Designing a nanobody against a ubiquitin-like domain from Bacteroidota

This site on a ubiquitin-like domain-containing protein from Bacteroidota posed a problem of mixed chemistry. Its strands carried hydrophobic side chains among lysines and aspartates, with an acidic loop and part of a helix nearby. A binder had to cover the greasy surface without stripping water from charged groups and leaving them unpartnered.

The target sequence: MKKEKITIKVLIENDRIYVDDYNANQKVQVIVNKTLANLNITAEGRELRHEDGEPITDFSKTIEEANIQDGECLRFVKKSTKPDRDKGFA

The starting nanobody: DVQLVESGGGVVQPGGSLRLSCVASGYTGIFYFMGWYRQAPGKEREKVAHIARYGSTKYADSAKGRFTISRDESKNTVYLQMNSLRPEDTAAYYCRAIAGRFSPIYWGQGTLVTVSS

Modelled complex:
Amino acid sequence: MKKEKITIKVLIENDRIYVDDYNANQKVQVIVNKTLANLNITAEGRELRHEDGEPITDFSKTIEEANIQDGECLRFVKKSTKPDRDKGFA
Amino acid sequence: DVQLVESGGGVVQPGGSLRLSCVASGYTGIFYFMGWYRQAPGKEREKVAHIARYGSTKYADSAKGRFTISRDESKNTVYLQMNSLRPEDTAAYYCRAIAGRFSPIYWGQGTLVTVSS
Repeated sequence: MKKEKITIKVLIENDRIYVDDYNANQKVQVIVNKTLANLNITAEGRELRHEDGEPITDFSKTIEEANIQDGECLRFVKKSTKPDRDKGFA
Repeated sequence: DVQLVESGGGVVQPGGSLRLSCVASGYTGIFYFMGWYRQAPGKEREKVAHIARYGSTKYADSAKGRFTISRDESKNTVYLQMNSLRPEDTAAYYCRAIAGRFSPIYWGQGTLVTVSS
């Protein structure tokens, strides 16, 4: 069965994360909304970025259209924060 | 209570192979990520590989081409096949799992891998 479900980890400042499943045809905004609600944070001053640091600016795109891959760790951090690999441990 | 138990560590000569196993128990929910980390003497713990719930894998540059992460979904077990081992791979290897939305991270106690002649 072909499934478009993916698992995404969203990292904010130092070691706080939110992990959930999505369908790849959902909008990026859904990832952001769930992250804000579950981590009890606001979007002010934050940018969403791929694990490699490339910005994701159009939240109305689907997850698939934004090239967000299964297992990816997105970063949703304040602007000017240097790129940081998923350190999950350090 | 969730427990992760690693096995398969040992002493091996350079160029050899080992297969690490990590069995998860005490959890009936969904593991979003399972993976392997290592810590060599005097160094910081570093990610080696992970496997996400729907099957995608990622590897540290130091592991690519030599190590393979895999999973037996029916046994809640993740494996790390380590080939072409080098002295630099000597470390304690730790299993890590991310089990829930509120980010409970679980660690095993580690299994020691020593690569020396």

Every structure and binding outcome described here came from computational prediction, not from measurement. Residues are numbered sequentially along each chain, rather than by an antibody convention. Each step made substitutions in the reference, meaning the best binder up to that point, and was judged against it.

Step 1. The I98K form of the binder was predicted to grip the target far less tightly. In the starting design, Ile98 of CDR3 had only grazed the target's Lys9, Ile17 and Val19, and with lysine there the complex could not be modelled reliably. A positive charge was probably unwelcome beside two hydrophobic side chains and another lysine, however light the original contact. The starting design remained the reference.

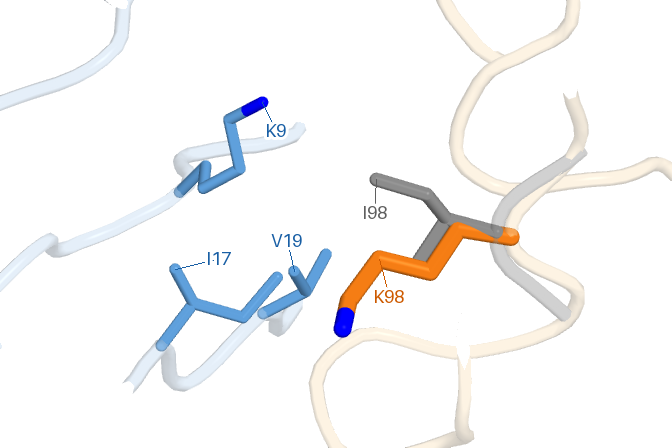
I98K laid onto the reference pose near target Lys9, Ile17 and Val19, with the old side chain in gray, the new one in orange and target residues in blue. Dashes in these pictures mark polar contacts in a single prediction; the discussion ignores those that don't recur across predictions.

Step 2. Y54G+S56K was worth a look, because it severely impaired predicted binding. In CDR2, Tyr54 had rested against the target's Lys5, Ile6 and Asp21 and hydrogen-bonded to that aspartate, while binder Ser56 had hydrogen-bonded to target Asp70. The variant had no dependable pose and was dropped. Glycine removed the ring and lysine put a long chain in place of a compact one, so either could have been responsible.

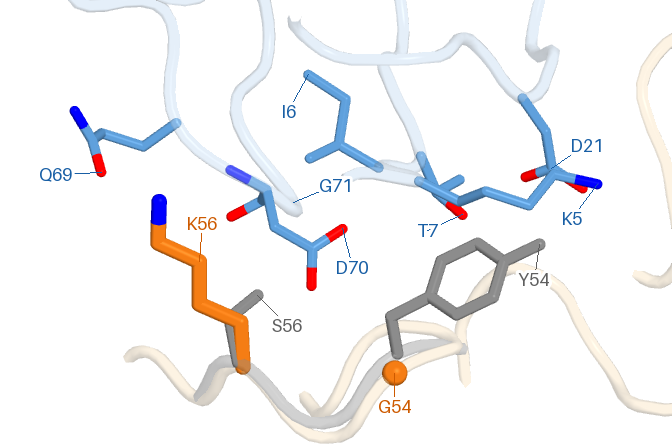
Y54G+S56K laid onto the reference pose, with target Lys5, Ile6, Asp21 and Asp70.

Step 3. Y54A was assessed, and the verdict was a large predicted loss. This isolated binder position 54, keeping a methyl group but removing the ring and its hydroxyl. No convincing complex emerged, which suggested that the tyrosine's packing on the target strands, its bond to target Asp21, or both had helped to seat the binder. Tyr54 stayed.

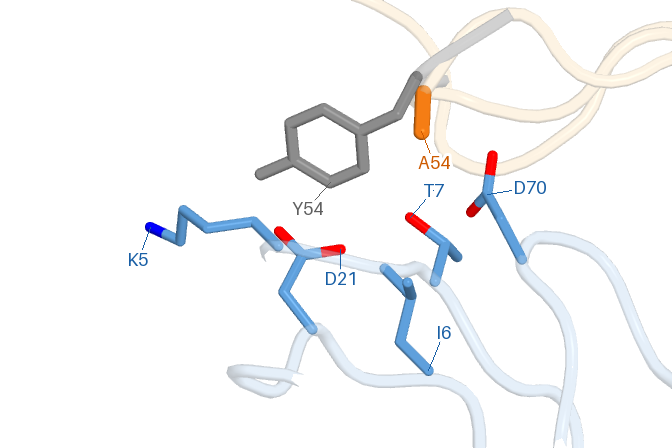
Y54A superimposed on the reference pose beside target Lys5, Ile6 and Asp21.

Step 4. The Y54Q variant was built from the reference and was predicted to be much the weaker binder. Glutamine could in principle have donated a hydrogen bond to target Asp21, yet the binder's placement was uncertain and the variant was set aside. A flexible polar group was apparently no replacement for a broad ring lying against target Lys5 and Ile6.

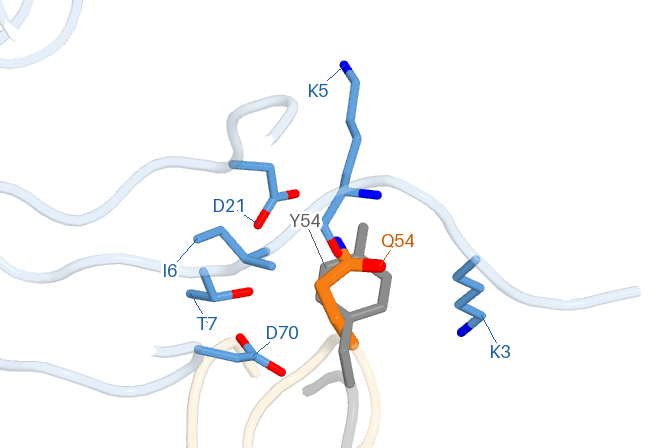
Y54Q among target Lys5, Ile6, Thr7 and Asp21.

Step 5. My read on Y32N+F33E was a probable large loss in predicted affinity. These CDR1 aromatics had both covered the target's Thr7 and Val19, with Tyr32 extending to target Asp20 and Asp21, and Phe33 to target Lys9 and Gly71. Their smaller, polar replacements gave no trustworthy contacts and were discarded. Lost packing and an added acid near an acidic surface were both plausible causes, but the substitutions could not be judged separately.

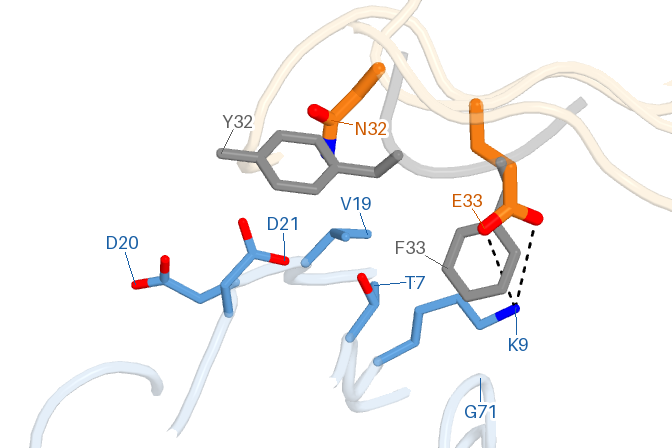
Y32N+F33E with target Thr7, Lys9, Val19, Asp20 and Asp21.

Step 6. The binder was changed by R53K+Y54T, and what followed for modelled binding was severe impairment. Arg53 in CDR2 had formed a salt bridge with target Asp21, the same residue that binder Tyr54 engaged. Lysine kept the charge in a different shape, while threonine offered a hydroxyl with much less reach. With two changes and no settled pose, the rejected pair could not show whether lysine alone would serve.

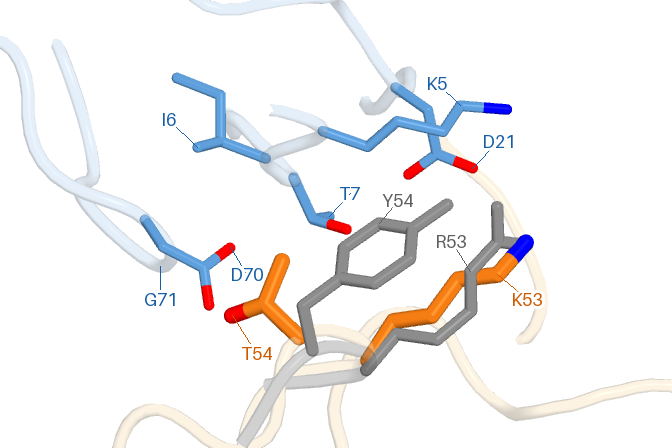
R53K+Y54T laid onto the reference pose near target Lys5, Ile6 and Asp21.

Step 7. The R53A form was predicted to hold the target far less tightly. Alanine could not reproduce the salt bridge to target Asp21, and the binder no longer found a credible position even with its Tyr54 intact. That charge pair therefore seemed to be an important anchor, and Arg53 was retained.

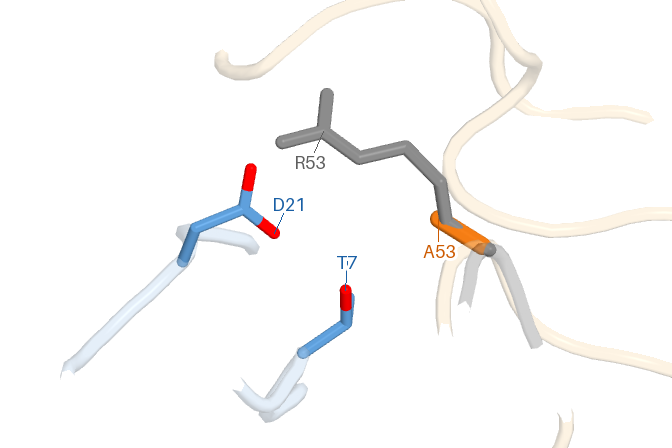
R53A superimposed on the reference pose, with target Thr7 and Asp21.

Step 8. Y54H deserved a look, because it greatly weakened computed binding. Histidine is aromatic and can donate a hydrogen bond, but it too left the pose unresolved. Its smaller ring probably could not lie against target Lys5 and Ile6 while also reaching Asp21, as tyrosine had. The reference was unchanged.

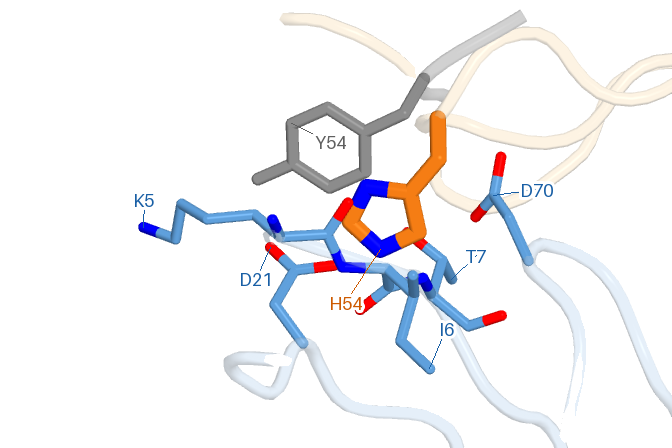
Y54H laid onto the reference pose beside target Lys5, Ile6 and Asp21.

Step 9. Y32R+R101Q was evaluated, and the verdict was a predicted loss. Arg101 in CDR3 had lain against target Asp20 and formed a salt bridge with it. Glutamine removed that charge, while arginine at binder position 32 replaced the ring over target Thr7 and Val19. The new contacts were too uncertain to assign the cost to either change, and neither was kept.

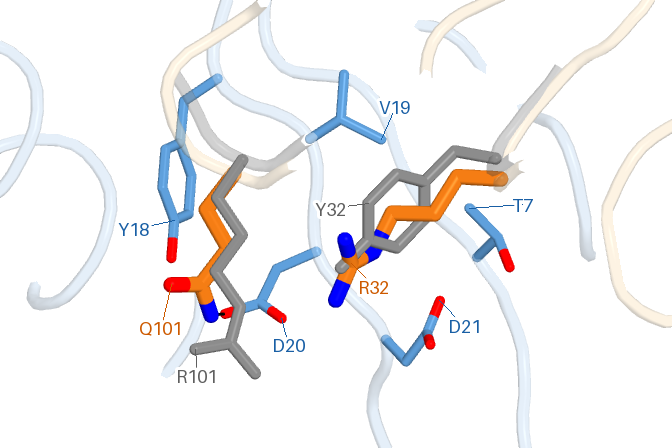
Y32R+R101Q with target Thr7, Val19, Asp20 and Asp21.

Step 10. The A52S variant, built from the reference, was predicted to be the stronger binder. Ala52 in CDR2 had only brushed the target's Asp70 and Gly71, whereas serine hydrogen-bonded to Asp70. Nearby, binder Tyr54 gained packing against that aspartate, and binder Ser56 lost a hydrogen bond to its backbone. The likely benefit was a donor for the carboxylate at little cost in bulk. This variant became the reference.

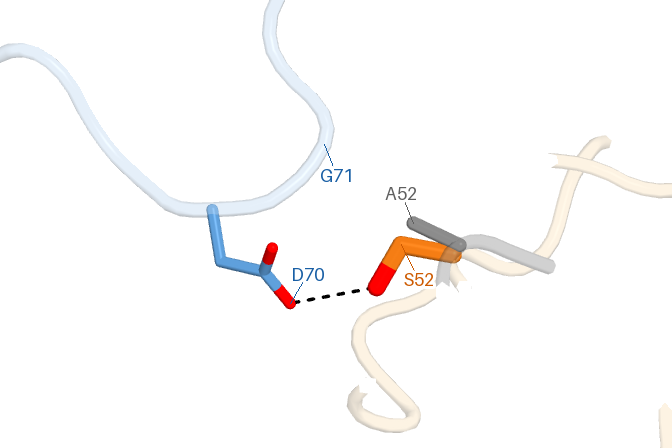
A52S beside target Asp70 and Gly71.

Step 11. I read S52T+Y54T as a probable steep fall in predicted affinity. Threonine added a methyl group at binder position 52, where serine had bonded to target Asp70, and at position 54 it removed the ring that now touched target Lys5, Ile6, Thr7, Asp21 and Asp70. No reliable pose remained. Earlier steps made the missing tyrosine a sufficient explanation, leaving the effect of S52T unknown. The A52S design stayed the reference.

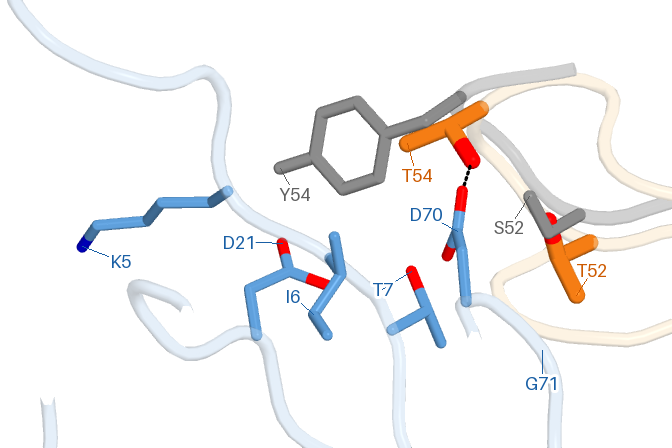
S52T+Y54T with target Lys5, Ile6, Asp21 and Asp70.

Step 12. The binder was altered by R53S, and the predicted result was a major impairment of binding. Serine is polar, but short and uncharged, and the complex was again poorly defined. Together with R53A, this suggested that target Asp21 needed a long, positively charged partner here. The substitution was rejected.

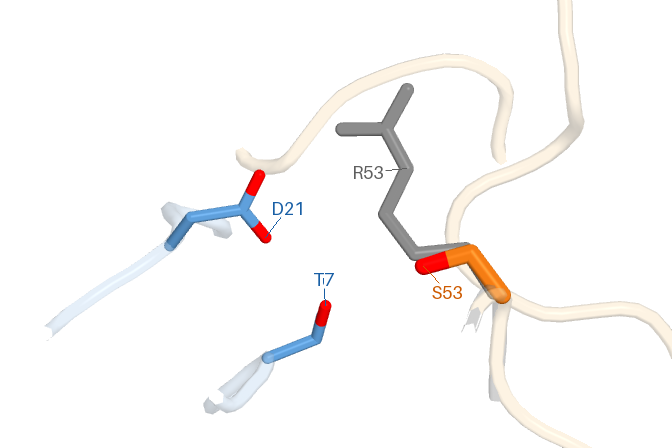
R53S laid onto the reference pose near target Thr7 and Asp21.

Step 13. The K58H+R101Y form was expected to grip the target much less tightly. In the reference, Lys58 of CDR2 touched target Glu72. Binder Arg101 lay against target Tyr18 and Asp20, kept its salt bridge to the latter, and paired backbone to backbone with target Val19. The variant gave up both positive charges and could not be placed with confidence. It was dropped without showing which change mattered more.

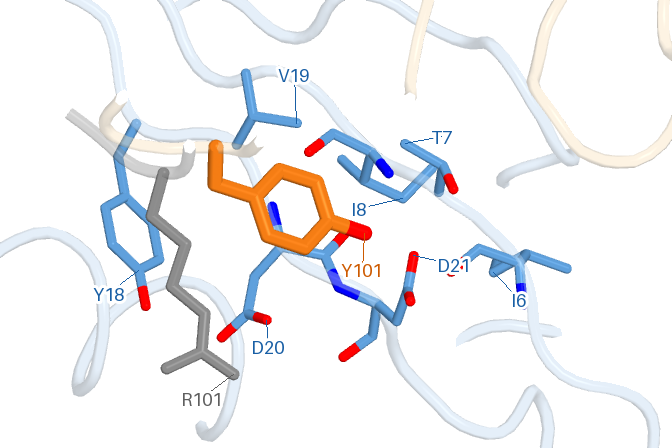
The R101Y substitution laid onto the reference pose, with target Tyr18, Val19 and Asp20.

Step 14. R101F was assessed, with a verdict of heavy predicted loss. Phenylalanine offered a ring that might have packed against target Tyr18, but neither charge nor a hydrogen-bonding group for the surroundings of target Asp20. Its pose was unreliable, and a bulky, wholly nonpolar side chain seemed a poor match here. The reference stood.

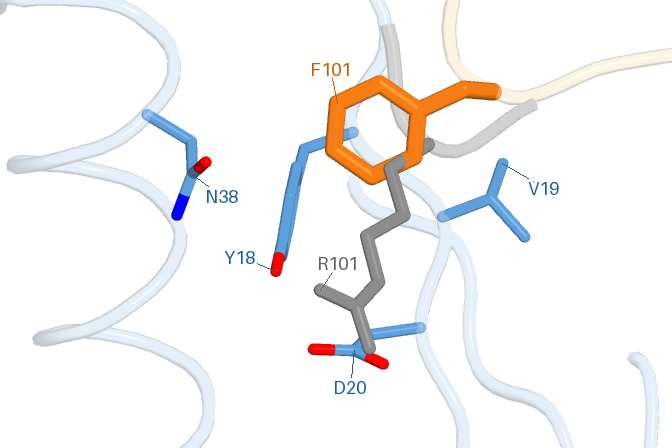
R101F among target Tyr18, Val19, Asp20 and Asn38.

Step 15. The R101H variant was made from the reference and was predicted to be by far the stronger binder. Histidine preserved the packing against target Tyr18 and Asp20 and the backbone pairing with Val19. It gave up the salt bridge but added a hydrogen bond from its side chain to the backbone of target Val19. Binder Phe102 shifted from target Asn38 to Leu39, and binder Lys58 lost touch with target Glu72. The salt bridge was evidently dispensable, and a compact polar ring probably suited this strand because it could both pack and make a bond unavailable to phenylalanine. R101H joined A52S in the reference.

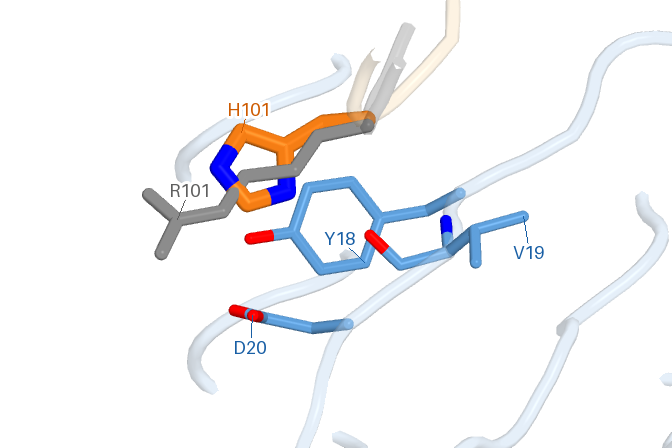
R101H beside target Tyr18, Val19 and Asp20.

Step 16. My reading of S56G+F102L was a probable gain in predicted affinity. In CDR2, glycine kept the backbone hydrogen bond to target Asp70 but gave up serine's side-chain bond and packing. In CDR3, Leu102 touched both Tyr18 and Leu39 of the target, where phenylalanine had reached only Leu39. Binder Lys58 regained target Glu72, while binder Tyr54 lost its packing against target Thr7 and Asp70. Leucine may have fitted better between strand and helix, or glycine may have relaxed its loop, but neither was tested alone. Both were carried forward.

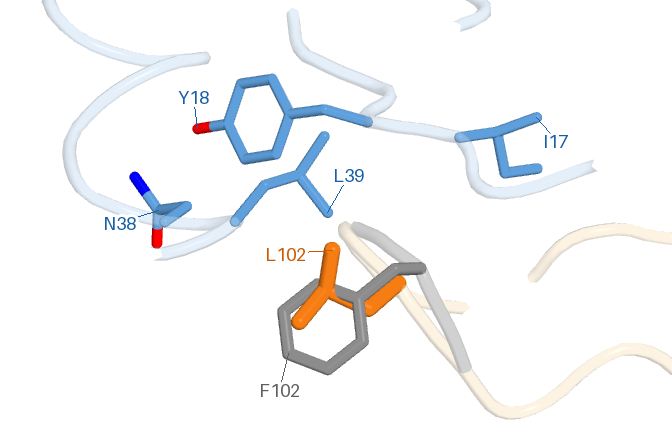
The F102L substitution with target Ile17, Tyr18, Asn38 and Leu39.

Step 17. The binder was changed by Y32E+F33G, and a sharp decline in modelled binding followed. Both CDR1 rings over target Thr7 and Val19 were removed, and no well-defined complex remained. Glutamate may also have been repelled by target Asp20 and Asp21. As in step 5, this argued for keeping the aromatic pair without ranking its members, and the reference retained both.

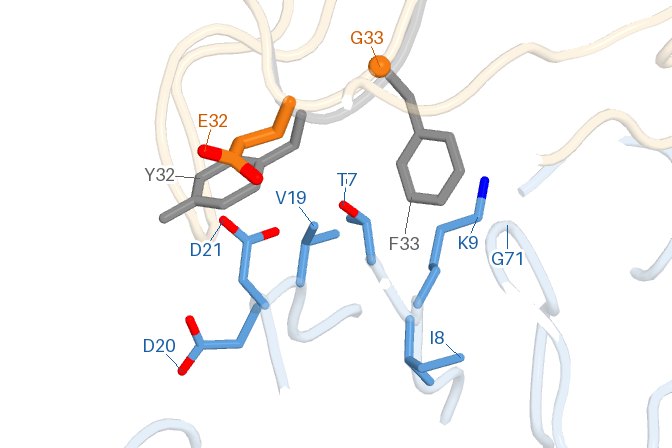
Y32E+F33G laid onto the reference pose, with target Thr7, Val19, Asp20 and Asp21.

Step 18. The R96K form was predicted to grip the target about as tightly as the reference. At this CDR3 position, arginine and lysine both hydrogen-bonded to the backbone of target Ala90, and both placed a positive charge near target Lys9. Binder Tyr54 gained a backbone hydrogen bond to target Lys3, without evident benefit. The swap seemed to preserve attraction and repulsion alike, and Arg96 stayed.

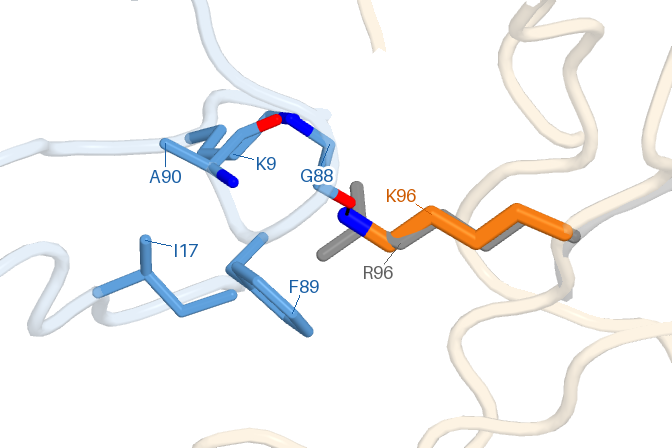
R96K near target Lys9, Phe89 and Ala90.

The best design overall came from step 16 and carried A52S+S56G+R101H+F102L. It was predicted to bind far better than the starting nanobody, with a confidently modelled interface.

Its sequence: DVQLVESGGGVVQPGGSLRLSCVASGYTGIFYFMGWYRQAPGKEREKVAHISRYGGTKYADSAKGRFTISRDESKNTVYLQMNSLRPEDTAAYYCRAIAGHLSPIYWGQGTLVTVSS

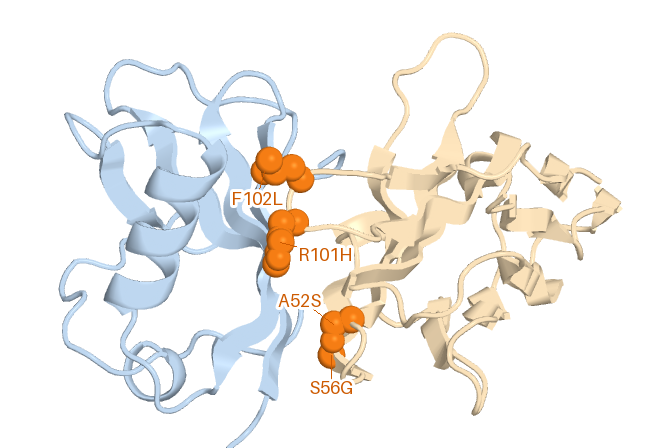
The whole final complex, with the target in pale blue, the binder in pale orange and the side chains that differ from the start as orange spheres.

The predictions favored a binder that covered the target's strands with aromatic rings and supplied partners for the polar groups beside them. Binder Tyr54 and Arg53 converged on target Asp21, one providing a large ring with a hydroxyl and the other a long, positive side chain. Binder Tyr32 and Phe33 covered target Thr7 and Val19, although their importance was inferred only from paired changes, and hydrophobic Ile98 also met target Val19. The framework's Tyr37 and Lys47 contacted target Phe89 but were never varied.

Around that core, the predictions favored a small hydrogen-bond donor at binder position 52, facing target Asp70, and histidine at binder position 101, bonding to the backbone of target Val19. Binder Gly56 and Leu102 were favored as a pair, with the leucine against target Tyr18 and Leu39. The changes to avoid in the binder were shrinking Tyr54, trading Arg53 for a short neutral residue, removing both CDR1 rings, and placing lysine at position 98 or phenylalanine at position 101.